Scientist: How does an antibody grip a surface where acidic side chains, exposed backbone and an aromatic ring lie close together? The target is a DUF4314 domain-containing protein from Bacillota.

Its sequence is: MQFPNERQLQALRERYPVGTRIRLIRMADDIAPVPPGMTGSVAIIDDAGNIHMKWDNGRSLALIEGADEFEVISGG

The starting antibody Fv is: VH: QVQLQESGPGLVKPSETLSLTCTVSGFSIEFAYLHWVRQAPGKGLEWLGVIIKFEPPYYNTPFTSRLTISVDTSKNQFSLKLSSVTAADTAVYYCARPENVSLAHWGQGTLVTVSS VL: EIVLTQSPDFQSVTPKEKVTITCRASQSVDDNLHWYQQKPDQSPKLLIKHASKLESGIPSRFSGSGSGTDFTLTINSLEAEDAATYYCQQSRMTPFTFGQGTKLEIK

The two are predicted to dock like this:
């Protein structure tokens, strides 16, 4: 597994600050995926580049930029 | 403050399973994220693996068949199990918490001796 | 697996001298290279993160440089308390790896 460098982590954290509102389009592979269309807020981005979510339905599964499809929703 | 403390038996017999616990405080373990490292007497540091929530643990190649790393969030504990040990597994075992990828916080270490 | 080779393995040094320790990676690790100090019977201590960033609380006589495959730890004016073993470590690719270590002793 390749981990991000410092610049990549900084860019990711700047693009998705804590509290950023996100709508899921598609999760790639997961045993128990979050339903498409679900919204939530960014909780933290870890050092492997996982975007940990607090989904509005109570789930907390993470997103991976480039693997999962999602969009930042405005007016959050 | 971030604190980590390794614990477990100091002596394990050959062919048995080495079992250690890392008790943590001062940071959230909601998303796991902890490394294990060991050091044989007089030798260098050897990375064993890392656990991150929602991913299978990543293990160092020689240990993939023998090593299990896990977390119990209700107890603020991480665990390491290494099966089928030999004298070559005698080492000081550390748990370590990264900050921004670097291993910023280390436990004090616990010596495990594999001997009959 | 990325192999990190440190140089030298051992060095005996006089206080106040400048000490340079190198770490060479078998393939690029970008800036995902960190330096640790370990004194006898102690846990490793983070000194330098991301090749060149000084960890909070570490004396400014320590510095790091490099990127890609070639990295250097410098102690600008050695203190007696700096007698220790120093390790580089890469966090670019799992399995993470450490260099074999460099032991510094005071003359």
């Amino acid at each position: 597994m390749q981990f991000p460098n410092e610049r990549q982590l900084q860019a990711l954290r700047e693009r998705y600050p804590v509290g950023t509102r996100i709508r899921l389009i598609r999760m790639a592979d997961d045993i128990a995926p979050v339903p498409p269309g679900m919204t939530g807020s960014v909780a933290i981005i870890d050092d492997a580049g996982n975007i940990h979510m607090k989904w509005d339905n109570g789930r907390s599964l993470a997103l991976i930029e480039g693997a999962d499809e999602f969009e930042v929703i405005s007016g959050g | 403050q971030v604190q980590l403390q390794e614990s477990g038996p100091g002596l394990v017999k050959p062919s048995e399973t080495l079992s250690l616990t890392c008790t943590v405080s001062g940071f959230s373990i909601e998303f796991a994220y902890l490394h294990w490292v060991r050091q044989a007497p007089g030798k260098g540091l050897e990375w064993l693996g890392v656990i991150i929530k929602f991913e299978p643990p990543y293990y160092n190649t020689p240990f993939t068949s023998r090593l299990t790393i896990s977390v119990d969030t209700s107890k603020n504990q991480f665990s390491l199990k290494l099966s089928s040990v030999t004298a070559a597994d005698t080492a000081v075992y550390y748990c370590a918490r990264p900050e921004n990828v670097s291993l910023a916080h280390w436990g004090q270490g616990t010596l495990v001796t594999v001997s009959s | 697996e990325i192999v990190l080779t440190q140089s030298p393995d051992f060095q005996s040094v006089t206080p106040k001298e400048k000490v340079t320790i190198t770490c060479r990676a078998s393939q690029s690790v970008d800036d995902n290279l960190h330096w640790y100090q370990q004194k006898p019977d102690q846990s490793p201590k983070l000194l330098i993160k991301h090749a060149s960033k000084l960890e909070s609380g570490i004396p400014s006589r320590f510095s790091g440089s490099g990127s890609g495959t070639d990295f250097t730890l410098t102690i600008n004016s050695l203190e007696a308390e700096d007698a220790a073993t120093y390790y580089c470590q890469q966090s670019r690719m799992t399995p993470f790896t450490f260099g074999q270590g460099t032991k510094l002793e005071i003359k």

Colleague: All structures and binding effects here come from prediction rather than measurement. HC and LC mark heavy- and light-chain residues, numbered sequentially along each chain; unmarked residues are the target's. Initially, the light chain lies along M1 to E6, while the heavy chain mainly covers the region around D47, N50 and H52.

Scientist: What happens with HC N100T plus LC R92S/F96I?

Colleague: Predicted binding is weaker. In the starting design, HC N100 hydrogen-bonds to R13 and D47, LC R92 bonds to the backbone of F3, and LC F96 rests against F3. The mutant cannot be placed reliably, and no single swap can be blamed.

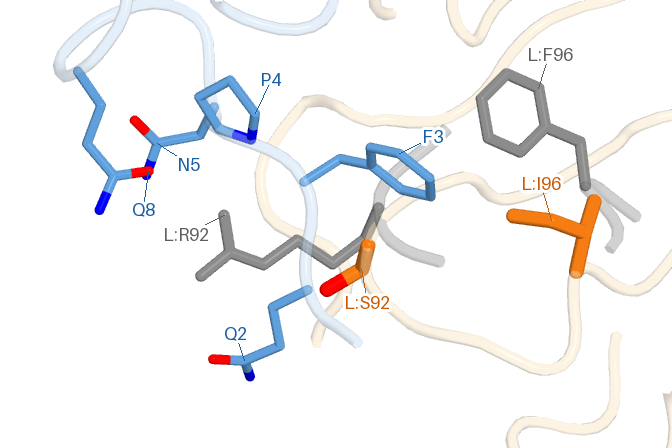
LC R92S/F96I near Q2, F3 and P4, with old side chains gray, new ones orange and target residues blue. Dashes in these pictures mark polar contacts in a single prediction; the discussion ignores those that don't recur across predictions.

Scientist: And HC F54Y, in CDR-H2?

Colleague: It is predicted to be tolerated, with no real change. The ring still meets S60, now also touches H52, and gains a hydrogen bond to S60. Those additions bring no evident benefit, so the start remains the running best.

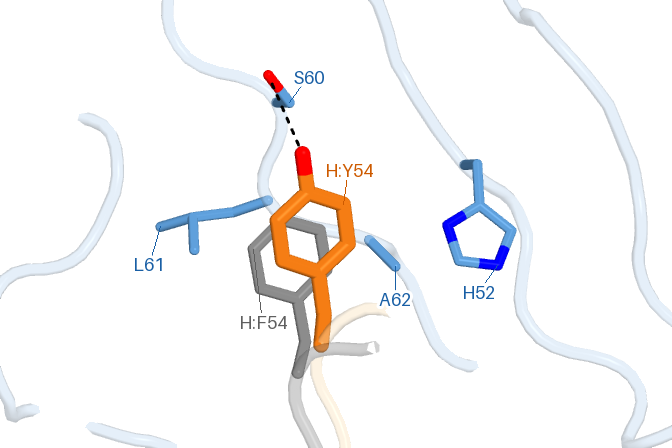
HC F54Y beside H52 and S60.

Scientist: What about HC N100Y with LC D31N/N32Y?

Colleague: That mutant is strongly disfavored by the calculation. It alters HC N100 along with CDR-L1 residues that hydrogen-bond to target backbone, LC D31 at E6 and LC N32 at P4. The tyrosines may be hard to accommodate, but without a trustworthy pose that is conjecture.

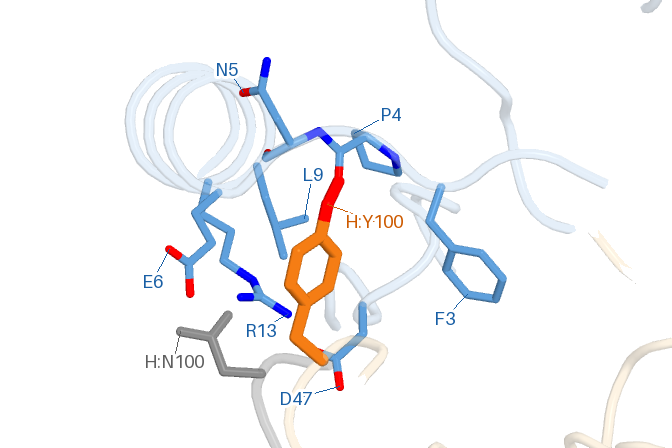
HC N100Y near E6, L9, R13 and D47.

Scientist: How does HC E99Y fare?

Colleague: It is predicted to be very damaging. This CDR-H3 glutamate only grazes D47, and the mutant's placement is uncertain, so the contacts do not explain the loss.

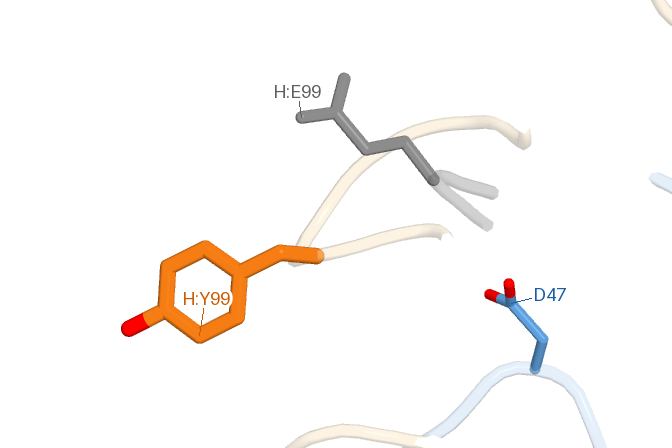
HC E99Y near D47, with the mutant laid onto the earlier design's pose.

Scientist: What does HC E55F do?

Colleague: Predicted binding is stronger, and this becomes the running best. The CDR-H2 glutamate's hydrogen bond to N50 gives way to a ring lying against N50 and A62. HC Y33 also shifts its hydrogen bond from D47 to N50 and gains contact with D46 and A48, while HC F54 leaves S60 and HC Y58 leaves M1. Replacing a negative charge with a nonpolar surface plausibly suits this acidic neighborhood.

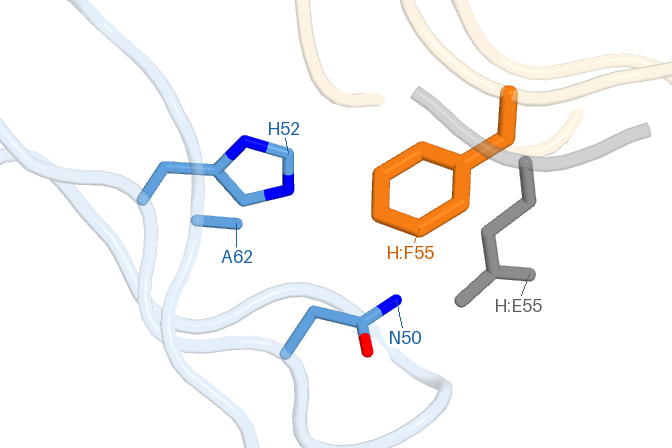
HC E55F beside N50, H52 and A62.

Scientist: On that background, what about HC P98M?

Colleague: The predicted effect is large and positive, so the swap is carried forward. Proline in CDR-H3 hardly reaches D47, whereas methionine settles against both D47 and F3, though HC V101 loses some contact with D47. The longer, flexible side chain probably fills space between these target segments, and removing proline may also free the loop.

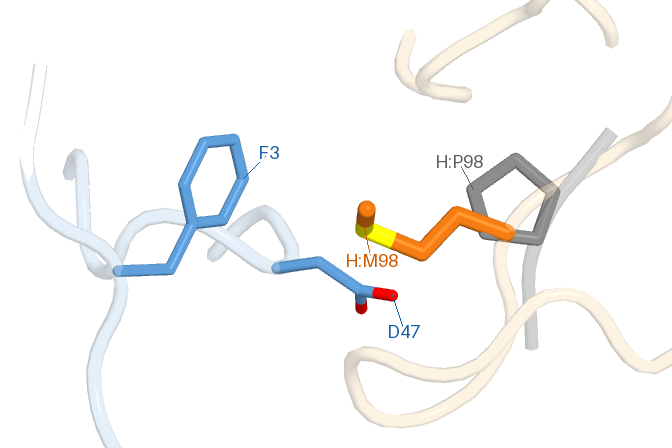
HC P98M with F3 and D47.

Scientist: And HC Y33G, in CDR-H1?

Colleague: The calculation disfavors it. In the running best, this tyrosine touches M1, F3, D46, D47 and A48 and hydrogen-bonds to D46 and N50. Glycine keeps no lasting contact and presumably leaves a hollow.

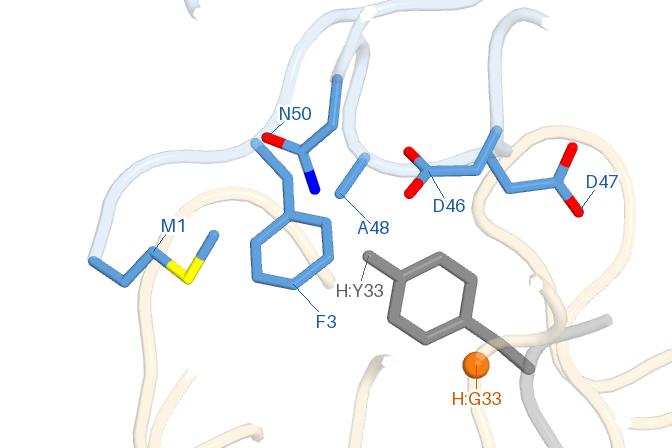
HC Y33G amid M1, F3, D46, D47, A48 and N50.

Scientist: What comes of LC T94W?

Colleague: Predicted binding is much weaker. The CDR-L3 threonine holds the backbone of M1 through both main-chain and side-chain hydrogen bonds. Tryptophan trades these for contact with F3, while HC Y33 loses M1 and F3, and HC M98 loses F3. Its bulk seems to disturb how the target's N-terminus sits.

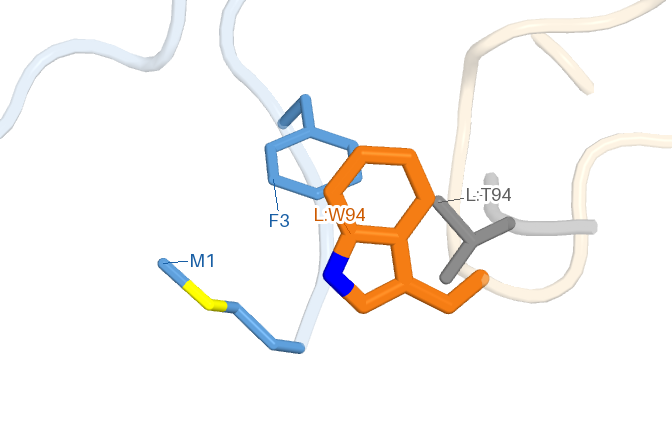
LC T94W beside M1 and F3.

Scientist: How about HC Y33R?

Colleague: The predicted effect is strongly negative. Arginine forms a salt bridge with D46 and still touches F3 and A48, but gives up M1, D47 and the hydrogen bond to N50. Complementary charge apparently cannot replace the ring's fit, and the cost of burying it may be why arginine fares worse than glycine.

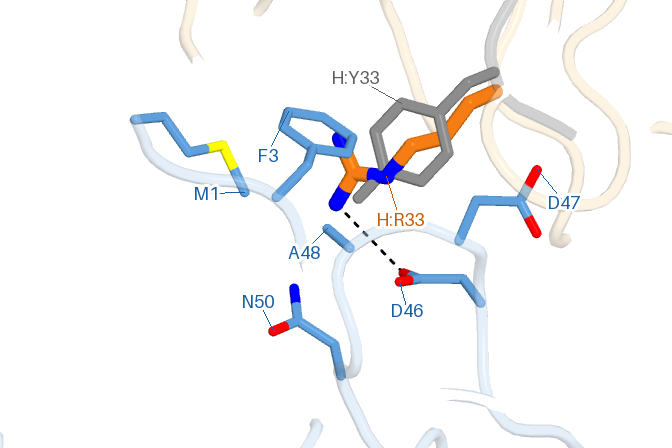
HC Y33R near F3, D46, A48 and N50.

Scientist: What about HC A32V/F54Y with LC D31T?

Colleague: The combination is predicted to be advantageous and becomes the running best. HC Y54 leans on H52, which phenylalanine only brushed. HC position 32 has no stable target contact either way, and LC position 31 stays at the fringe of N5. Elsewhere, HC V101 gains contact with D47, LC D30 with N5, and LC M93 with Q2. No swap can take the credit individually; HC F54Y alone was neutral on the starting background.

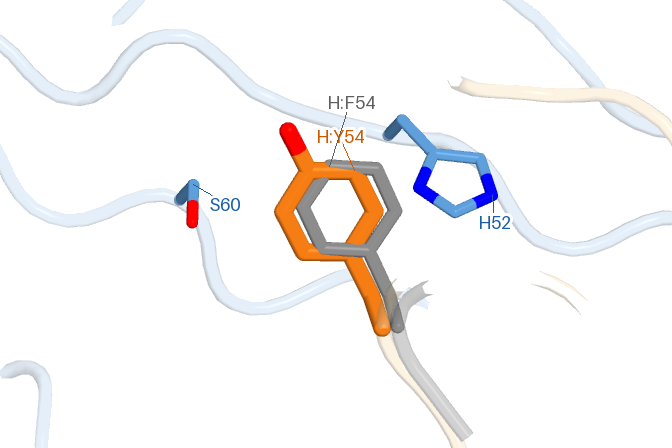
HC F54Y with H52 and S60.

Scientist: And HC F55Y/N100F with LC R92Y?

Colleague: Predicted binding is about the same, so the running best stands. HC Y55 meets N50 and H52, as phenylalanine does by now. HC F100 exchanges the asparagine's current hydrogen bond to E6 for contact with L9, Q10 and R13, while HC Y54 loses H52. Main-chain bonds survive from HC F100 to D47 and from LC Y92 to F3, which may explain the tolerance.

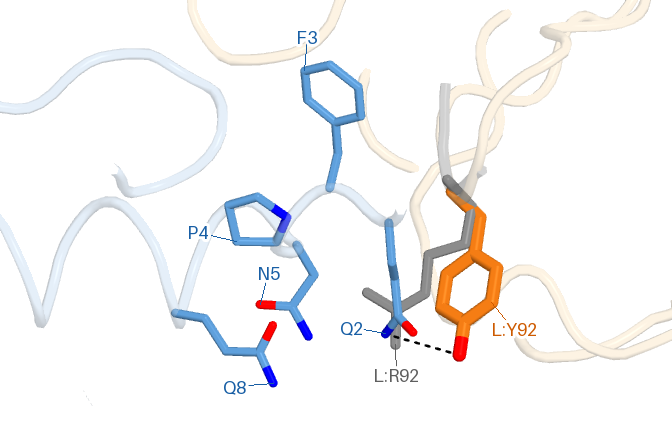
LC R92Y near Q2, F3 and Q8.

Scientist: What does LC R92K change?

Colleague: The predicted effect is neutral, and the swap is not kept. Lysine loses arginine's contact with Q2 and its side-chain bond to F3, but retains the backbone pairing with F3. That suggests the main chain matters more here.

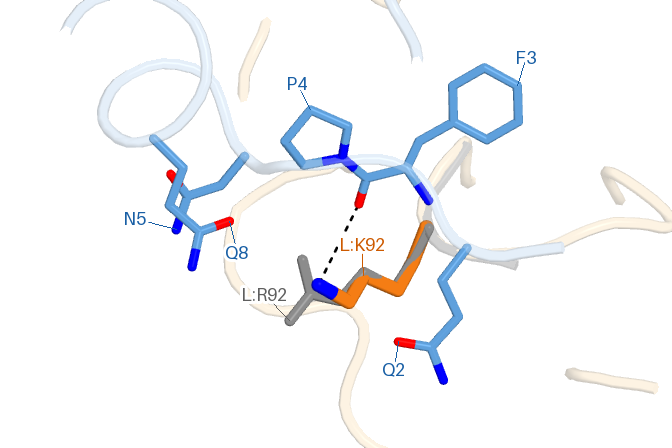
LC R92K near Q2, F3 and Q8.

Scientist: And its neighbor, LC S91I?

Colleague: The calculation neither favors nor disfavors it, leaving the running best unchanged. Serine and isoleucine both merely skim F3, so the added hydrophobic bulk seems to find little use.

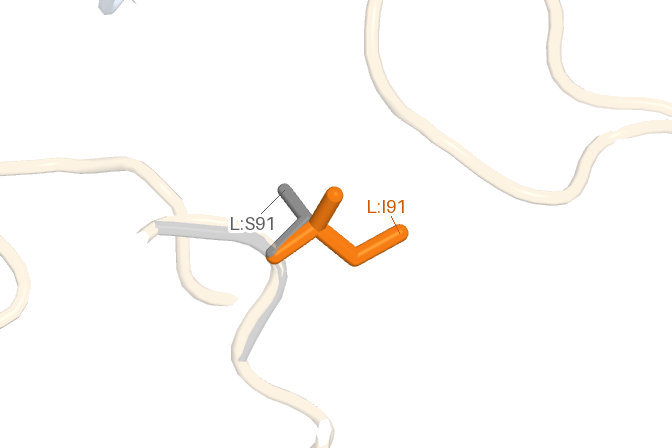
LC S91I, with no target residue close enough to be drawn.

Scientist: How does HC Y33R fare alongside LC N32H/H50A?

Colleague: This mutant is predicted to be severely damaging. Besides the tyrosine, it replaces LC N32, which engages P4 and N5, and LC H50, which sits against E6. No dependable pose emerges. HC Y33R was already strongly disfavored alone, so the light-chain swaps cannot be judged separately.

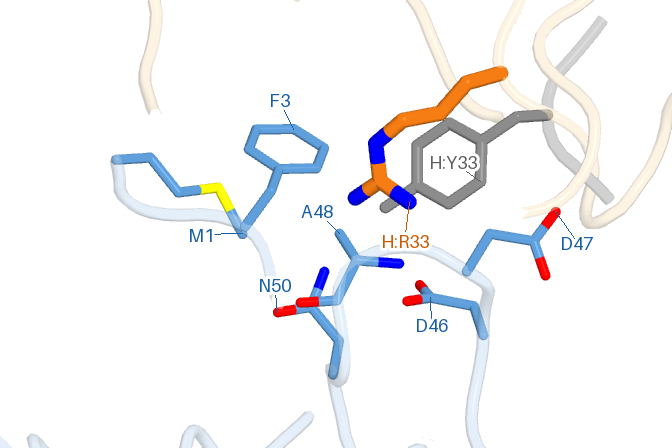
HC Y33R among M1, F3, D46, D47 and N50.

Scientist: What about HC F31Y with LC T31Q/M93Y?

Colleague: These swaps are predicted to be tolerated, without gain, and are not carried forward. HC Y31 keeps the ring's contacts with I44 and H52, and LC Y93 meets Q2 as methionine did. LC Q31 loses a marginal touch on N5, while LC R92 adds a hydrogen bond to Q8.

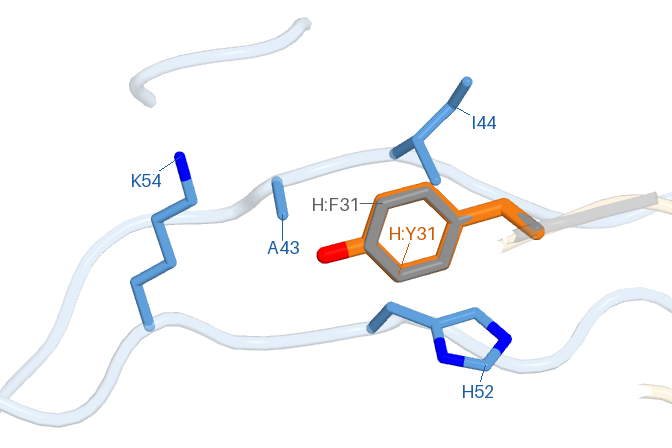
HC F31Y beside A43, I44, H52 and K54.

Scientist: Which design ranks highest overall?

Colleague: The one carrying HC A32V/F54Y/E55F/P98M and LC D31T. Its predicted binding is much stronger than the start's, and its interface is modelled with confidence.

Its sequence is: VH: QVQLQESGPGLVKPSETLSLTCTVSGFSIEFVYLHWVRQAPGKGLEWLGVIIKYFPPYYNTPFTSRLTISVDTSKNQFSLKLSSVTAADTAVYYCARMENVSLAHWGQGTLVTVSS VL: EIVLTQSPDFQSVTPKEKVTITCRASQSVDTNLHWYQQKPDQSPKLLIKHASKLESGIPSRFSGSGSGTDFTLTINSLEAEDAATYYCQQSRMTPFTFGQGTKLEIK

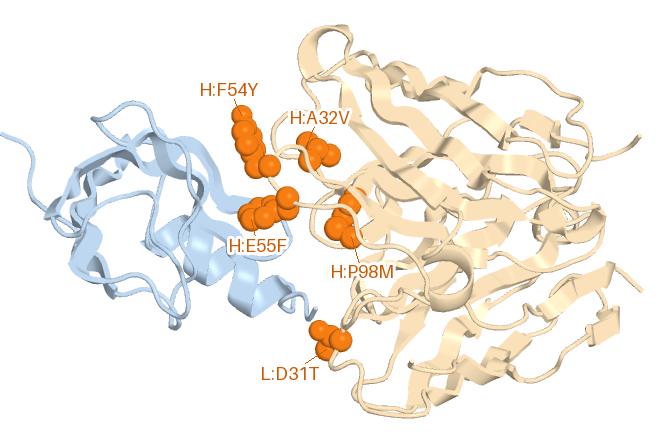
The whole final complex, with the target pale blue, the binder pale orange and side chains that differ from the start as orange spheres.

Scientist: So what does this target want from a binder?

Colleague: The predictions favor uncharged, well-fitting side chains around F3 and the acidic D46 and D47. That means tyrosine at HC 33 for both packing and hydrogen bonds, methionine at HC 98 spanning F3 and D47, and an aromatic ring at HC 55 against N50 and H52. They also favor keeping main-chain hydrogen bonds, from the small LC T94 to M1, from LC 92 to F3, and from HC 100 and HC 101 to D47.

There is more latitude in the side chains at LC 91 to 93, and either phenylalanine or tyrosine serves at HC 31. The predictions argue against glycine or arginine at HC 33, tryptophan at LC 94 and tyrosine at HC 99. Near these aspartates, they favor preserving a snug fit over trading it for a salt bridge.